The target was a DUF5666 domain-containing protein from an Acidobacteriota bacterium, possibly just one domain of it. The site was a surface of β-strands and neighbouring loops, and the binder was a nanobody. All structures and binding effects here were model predictions, and experiments might show otherwise.

Target sequence: MRRWFTVTLVAVVLGSAINGFAHHSTSYYSKEEKDFVKLTGKVVRWEFRSPHSQLYLEAEDKDGKLVTWRFESTPSAWLLREGVKKDSLAAGDIVTVEGFPIPGQPFAWLGMVTKADGTILRPQRSSATPDWWRP

Starting nanobody: QVQLQESGGGLVQAGGSLRLSCAVSGIDISDAKMYWYRQAPGKQRELVAIIGSKRMILYADSAKGRFTISRDNTKNTVYLQMDNLKPEDTAVYYCNADRDGTDYWGQGTQVTVSS

Structure prediction before any mutation:
Amino acid sequence: MRRWFTVTLVAVVLGSAINGFAHHSTSYYSKEEKDFVKLTGKVVRWEFRSPHSQLYLEAEDKDGKLVTWRFESTPSAWLLREGVKKDSLAAGDIVTVEGFPIPGQPFAWLGMVTKADGTILRPQRSSATPDWWRP
Amino acid sequence: QVQLQESGGGLVQAGGSLRLSCAVSGIDISDAKMYWYRQAPGKQRELVAIIGSKRMILYADSAKGRFTISRDNTKNTVYLQMDNLKPEDTAVYYCNADRDGTDYWGQGTQVTVSS
Repeated sequence: MRRWFTVTLVAVVLGSAINGFAHHSTSYYSKEEKDFVKLTGKVVRWEFRSPHSQLYLEAEDKDGKLVTWRFESTPSAWLLREGVKKDSLAAGDIVTVEGFPIPGQPFAWLGMVTKADGTILRPQRSSATPDWWRP
Repeated sequence: QVQLQESGGGLVQAGGSLRLSCAVSGIDISDAKMYWYRQAPGKQRELVAIIGSKRMILYADSAKGRFTISRDNTKNTVYLQMDNLKPEDTAVYYCNADRDGTDYWGQGTQVTVSS
């Protein structure tokens, strides 16, 4: 409820020459521990780009249905500083992803990725990254 | 009390086959995502295969085409059929269940593949 009103206000303000904080807003994503997701599934697509990289993951929900999640991350230049590259992930890879969702929707801010071989990809923390989350 | 008991490991020559079993008590696996992991000495634990609560079946690249995960919900048991085994498959194999975000682990079973 509160995040919907925040998103609405940000969208309205974008039409009125707002300051820079609005285009980096992460108010859509919940920082509450109860909303945290940890999903294992198959990479559908890895978009390594600006202004935001995106990871698409197909995973089974609690009812056994396949759902494609979208995990938003930082611009590719920021990912490179953390050692995350365009070829770090590929379609078909089996990964476990931790993220901070919009409640009730398959959209989340990317926390980290664990590859099948145990390799960890961890983007730089952002304002969407909760303080309680310390992997 | 939830328990996962792996069995079926052993010594086998390269090119051979083994079938691992994971007998589960304390939870109904029909509602769980089931996993096989393995860990060789001095290496990170790696994911081998996943079978979801319904239809999702996924394999790591190291397992594709050689390993088959399956389940029998009436016996509350998950299997890993391993064919065309290679020395690099030598590891302790672990069964893992994820039920509503809670992980349960077995003790592991040793697989040793001789050249």

Numbering runs sequentially along each chain rather than by an antibody scheme. At the start, the binder's CDR2 lay along target residues T40 to K42 and E60, while its framework met target I94 and A116 to G118. Each round mutated the parent sequence, meaning the best design so far, and was compared with it.

## Round 1: I50T+D100N

Binder I50, in CDR2, rested on target T40, and D100, in CDR3, only grazed target K62. The I50T+D100N mutant was predicted to bind about as avidly as the parent sequence, which was retained. T50 hardly reached T40, and N100 had no lasting contact. New contacts from binder M56 to target E58 and binder D103 to target K38 may have offset the smaller side chain.

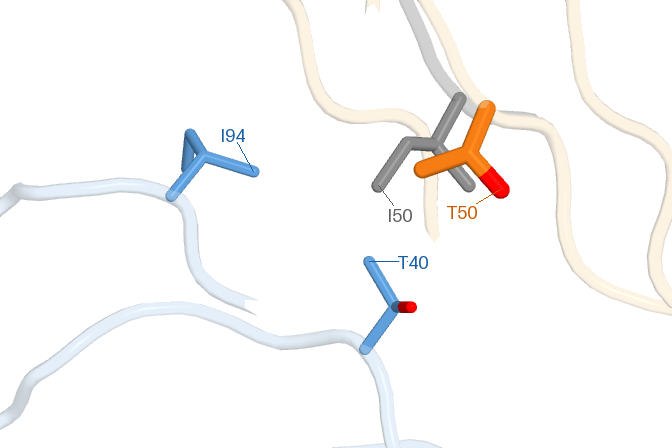
I50T near target T40 and I94, with the old side chain gray, the new one orange and target residues blue. Each close-up shows one of several predicted models, with close polar atoms joined by dashes; the text goes by what most predictions agree on, which may be fewer bonds.

## Round 2: L58I+D100S

Binder L58, in CDR2, lay against target G41, K42 and I94, while D100 sat at the margin by target K62. Predicted affinity for L58I+D100S was far lower, and it was dropped. No reliable complex emerged. Isoleucine branches closer to the backbone than leucine and may have fitted poorly, though D100S could have contributed.

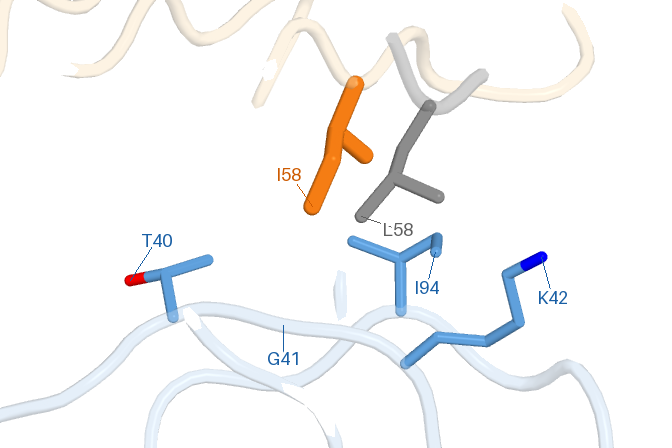
L58I with target T40, G41, K42 and I94.

## Round 3: L58F+D100Q

The same positions changed again, L58 on the target's G41, K42 and I94 patch and D100 near target K62. On this prediction, L58F+D100Q made binding much weaker, so the parent sequence stayed. Again the binder could not be placed with confidence. A rigid ring may not have suited the patch, but the two mutations were not separated.

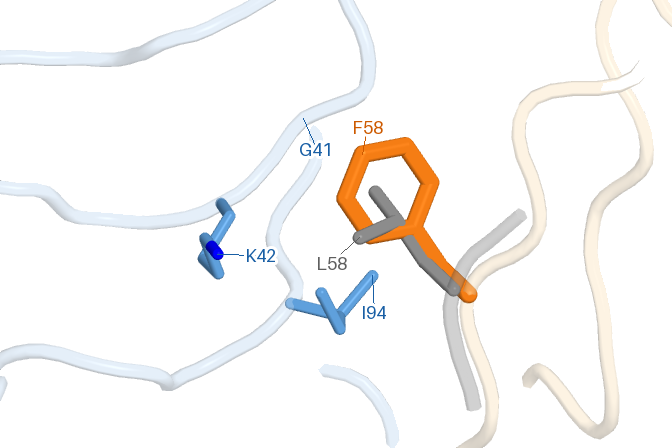
L58F beside target G41, K42 and I94.

## Round 4: I50L

Binder I50, which leaned on target T40, was changed alone. With I50L, recognition of the target was expected to improve, and this became the parent sequence. L50 still covered T40, and binder Q44 gained a hydrogen bond to the backbone of target G118. Leucine's more distant branch point probably let it settle better on the threonine's methyl group.

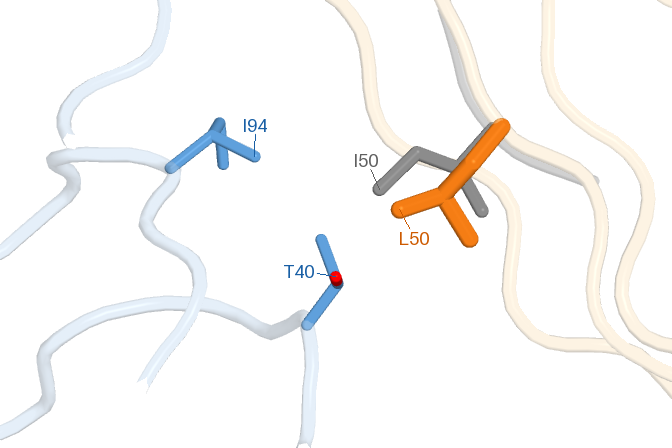
I50L with target T40 and I94.

## Round 5: K33R+K54N

Binder K33, in CDR1, lay on target E60 and hydrogen-bonded to its backbone. Binder K54, in CDR2, bonded to E60 through its own backbone and touched target G64. The K33R+K54N mutant was predicted to bind less avidly and was discarded. N54 kept the lysine's contacts, but R33 only brushed target E60, D61 and K62, and the bond from binder Q44 to target G118 disappeared. Arginine was the likelier cause, since it preserved the charge without the hydrogen bond.

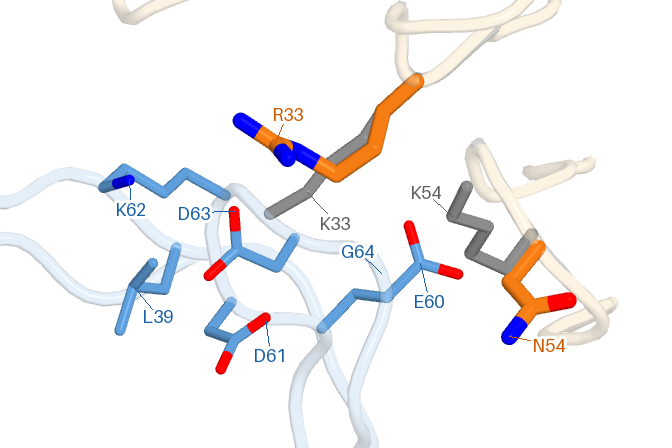
K33R+K54N with target L39 and E60 to G64.

## Round 6: K54W

Binder K54, with its backbone bond to target E60 and its contact with target G64, became tryptophan. Computed affinity fell sharply, and the parent sequence was kept. W54 still touched G64, but the bond to E60 was gone, and binder M56 left target A59. Asparagine had preserved that bond, so the large indole probably displaced the loop.

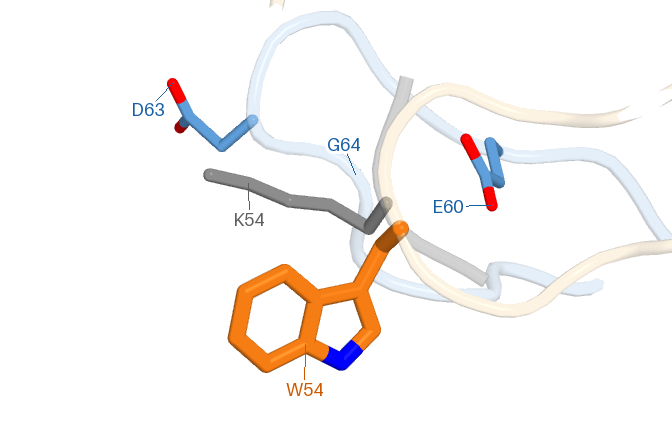
K54W near target E60, D63 and G64.

## Round 7: R55K+G101R

Binder R55, in CDR2, scarcely met target E60, and G101, in CDR3, had no stable partner. On this prediction, R55K+G101R made binding stronger, and both mutations were carried forward. The backbone of K55 now hydrogen-bonded to E60, and R101 bonded to the backbone of target F36, although binder Q44 lost its bond to target G118. Either the closer CDR2 fit or arginine's long reach could have explained the gain.

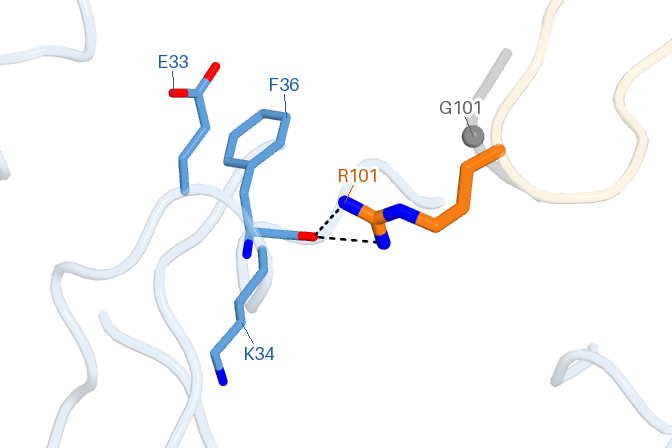
G101R with target E33, K34 and F36.

## Round 8: S53F+R101M

Binder S53, in CDR2, hydrogen-bonded to target E60 through backbone and side chain, and R101 bonded to the backbone of target F36. With S53F+R101M, recognition was expected to deteriorate, so neither was kept. F53 retained the backbone bond and lay on target D61 and K62, while M101 spread over target F36, V37 and K38. Binder K33 came away from E60. The added packing, and new polar contacts from binder Y35 and D100, apparently did not repay the lost hydrogen bonds.

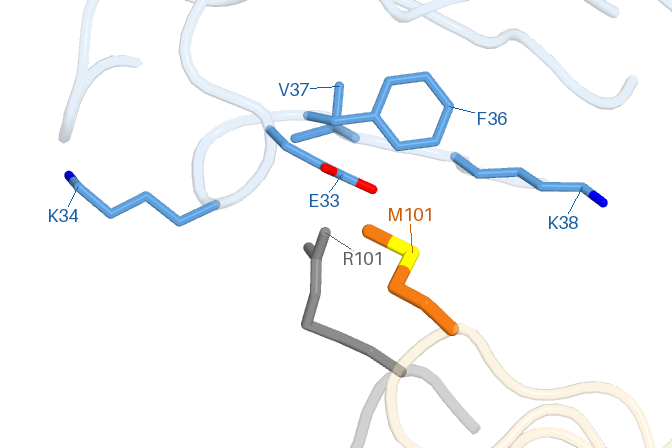
R101M with target E33, K34, F36, V37 and K38.

## Round 9: L58P

Binder L58, seated on target G41, K42 and I94, became proline. The L58P mutant was predicted to bind far less avidly and was set aside. It gave no dependable binding geometry. Proline shortens the side chain and removes a backbone hydrogen-bond donor, so it may have both emptied the patch and distorted the binder's strand.

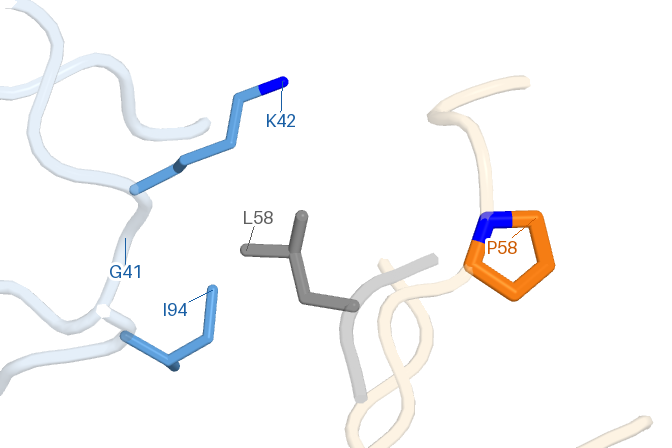
L58P laid onto the parent's pose, with target G41, K42 and I94.

## Round 10: L58W+Y59D

Binder L58 covered target G41, K42 and I94, and its neighbour Y59 just reached I94. Modelled affinity for L58W+Y59D was much lower, leaving the parent sequence in place. W58 lay on target I94 and A116 instead, D59 made no persistent contact, and binder L50 lost target T40. The indole seemed to shift the interface despite new contacts from binder Q44 and M56, though the aspartate may have shared the blame.

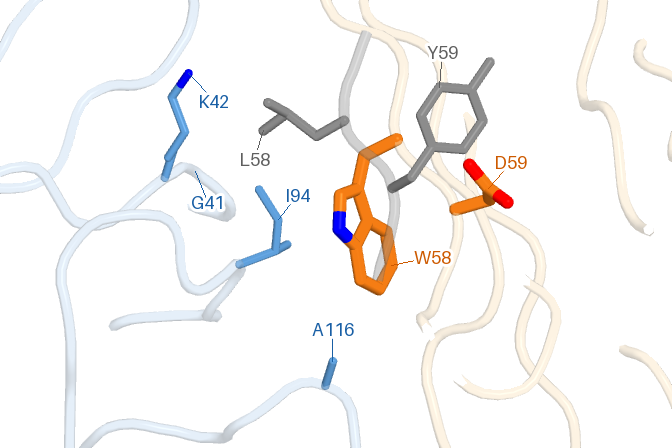
L58W+Y59D with target G41, K42, I94 and A116.

## Round 11: S53A+L58T

Binder S53 hydrogen-bonded to target E60, and L58 occupied the patch by target G41, K42 and I94. On this prediction, S53A+L58T made binding far weaker, and it was rejected. No credible pose was found. Alanine removed a hydroxyl, and threonine put a short, polar side chain on a largely nonpolar surface. The earlier results at position 58 made threonine the stronger suspect.

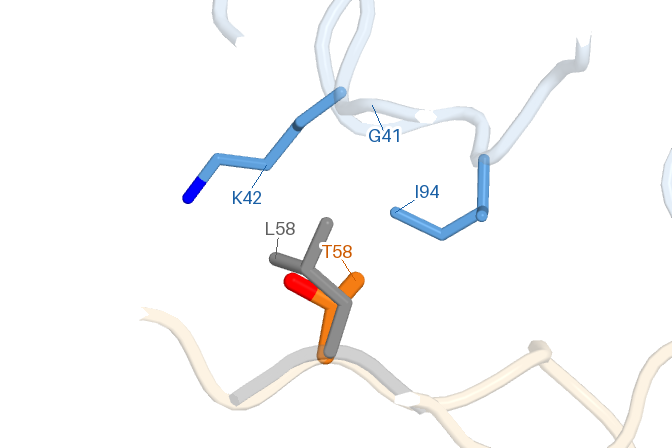
L58T beside target G41, K42 and I94.

## Round 12: G52M+M56D

In CDR2, binder G52 lay just within reach of target E60, and M56 rested on target A59, E60 and L66. With G52M+M56D, recognition was expected to deteriorate severely, and the parent sequence stood. The complex could not be modelled reliably. Aspartate replaced a hydrophobic contact with a negative charge beside E60, while methionine added bulk where there had been none. Either could have sufficed.

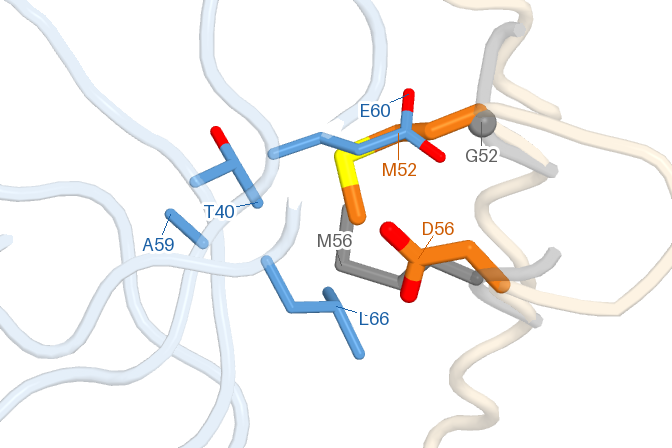
G52M+M56D laid onto the parent's pose, with target T40, A59, E60 and L66.

## Round 13: G52L

Binder G52, in faint contact with target E60, was now changed alone. The G52L mutant was predicted to bind much less avidly and was not adopted. It too lacked a trustworthy pose. Glycine probably supplied the room or the backbone shape that CDR2 needed to approach E60, so its slight contact understated its importance.

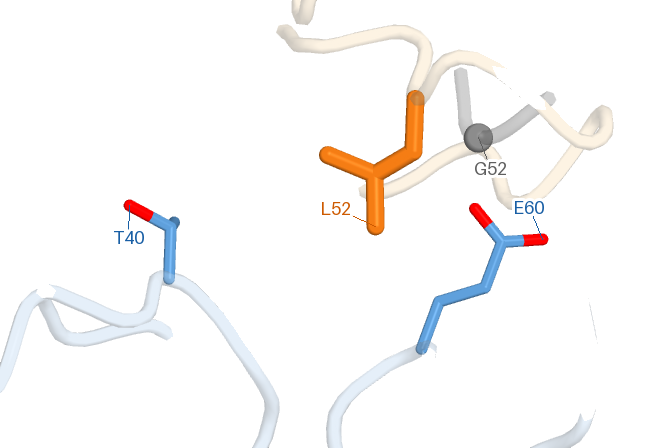
G52L near target T40 and E60.

## Round 14: Y35T+S53N

Binder Y35, in CDR1, lay against target T40, and S53 hydrogen-bonded to target E60. Predicted affinity for Y35T+S53N was similar, so the parent sequence remained. T35 lost touch with the target, and binder K33 left E60. However, N53 kept the backbone bond to E60 and bonded to the backbone of target K62, while binder D103 formed a salt bridge with target K38. Gains and losses may have cancelled.

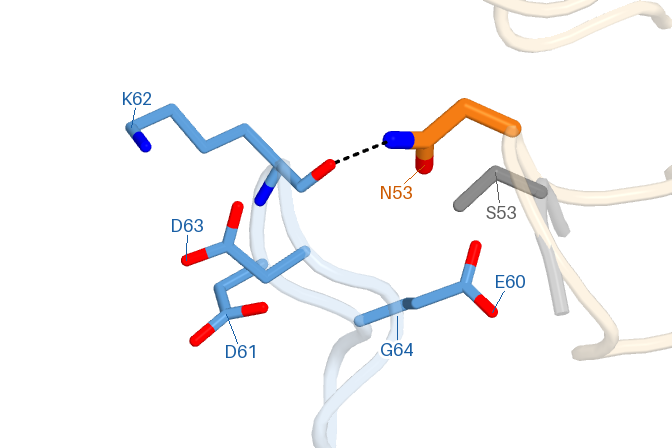
S53N with target E60 to G64.

## Round 15: K33L

Binder K33 lay along target E60 and donated a hydrogen bond to its backbone. On this prediction, K33L made binding weaker, and lysine was retained. L33 preserved the packing but could not form the bond. Together with the arginine result, this suggested that the position favoured lysine's slender chain and terminal amine.

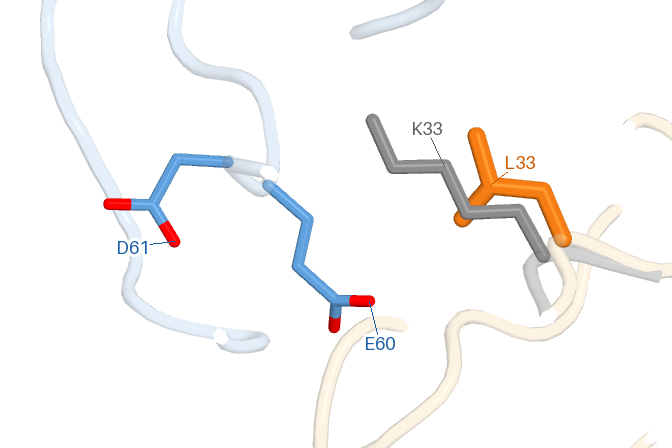
K33L beside target E60 and D61.

## Round 16: D28T+L50F

Binder D28, in CDR1, had no regular target contact, and L50 sat on target T40. With D28T+L50F, recognition was expected to improve greatly, and this became the parent sequence. T28 stayed clear of the target, while F50 covered T40. Binder Y35 gained a hydrogen bond to T40, and binder Q44 one to the backbone of target D117. Binder K33 moved from target E60 to the backbone of target K38, and binder S53 gave up its side-chain bond to E60. The broad ring plausibly reseated the interface, although an indirect effect of D28T was not excluded.

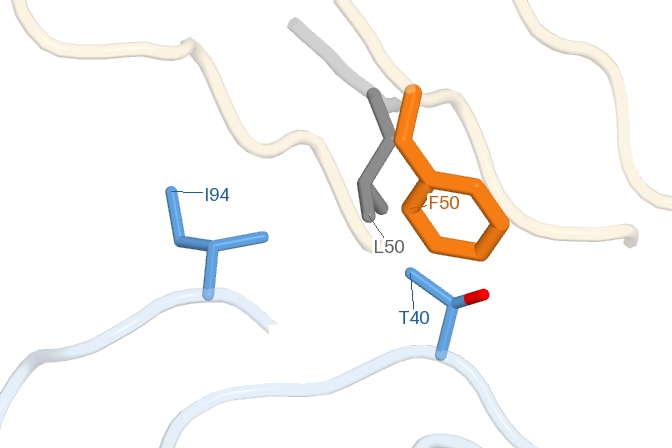
L50F with target T40 and I94.

## Round 17: Y59I+R101Y

Binder Y59 skimmed target I94, while R101 lay on target K34 and F36 and bonded to the K34 backbone. The Y59I+R101Y mutant was predicted to bind about as avidly as the parent sequence, which was kept. I59 remained peripheral, and Y101 packed along target F36, V37 and K38. Binder L58 gained target K42, while binder Q44 lost its packing on target D117 and G118. Aromatic contact may have roughly replaced arginine's hydrogen bond.

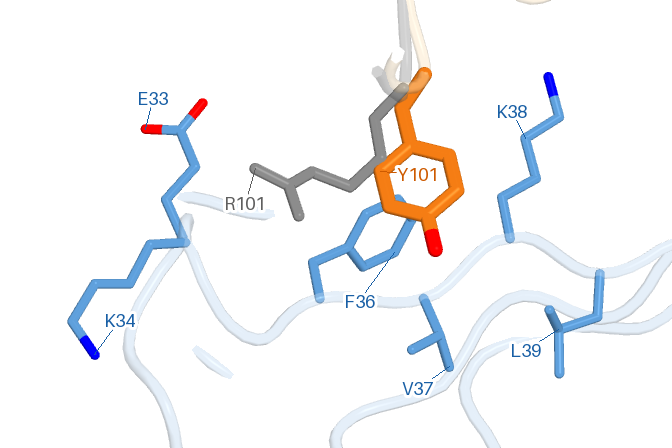
R101Y with target E33, K34 and F36 to L39.

## What the predictions favoured

The best design came from round 16 and carried D28T+I50F+R55K+G101R. It was predicted to bind far better than the starting nanobody, with a confidently modelled interface.

Final nanobody: QVQLQESGGGLVQAGGSLRLSCAVSGITISDAKMYWYRQAPGKQRELVAFIGSKKMILYADSAKGRFTISRDNTKNTVYLQMDNLKPEDTAVYYCNADRDRTDYWGQGTQVTVSS

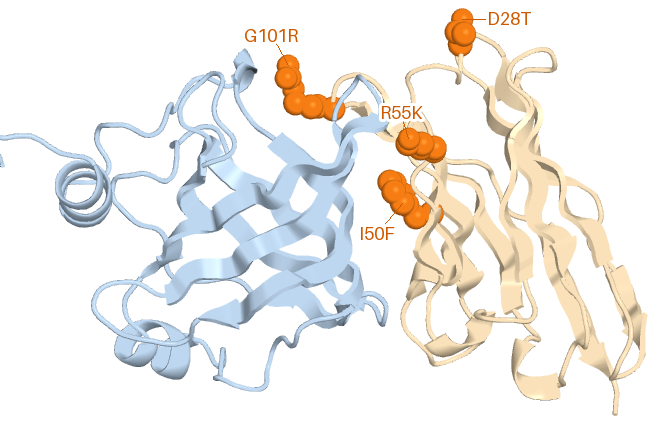
The whole final complex, with the target pale blue, the binder pale orange and the side chains that differ from the start as orange spheres.

The predictions favoured hydrophobic cover over the target's strands. At binder position 50, leucine improved on isoleucine against target T40, and phenylalanine featured in the best design, with binder Y35 bonding alongside. Binder L58 suited target G41 and I94, and M56 suited target A59 and L66. Binder Q44, E46 and L47 held the target's A116 to G118 stretch, though they were never varied.

The polar contacts relied heavily on backbone atoms. Target E60 bonded to the backbone of binder residues 53 to 56, apparently helped by glycine at 52. Lysine was preferred at binder 33, finally reaching the backbone of target K38, whose side chain paired with binder D103. A long side chain at binder 101, arginine or perhaps tyrosine, reached target F36.

The predictions argued against replacing binder L58, since every variant that did so fared far worse, although only proline was tested alone. They also disfavoured bulk at binder 52, tryptophan at 54, leucine at 33 and, less certainly, arginine at 33 and aspartate at 56.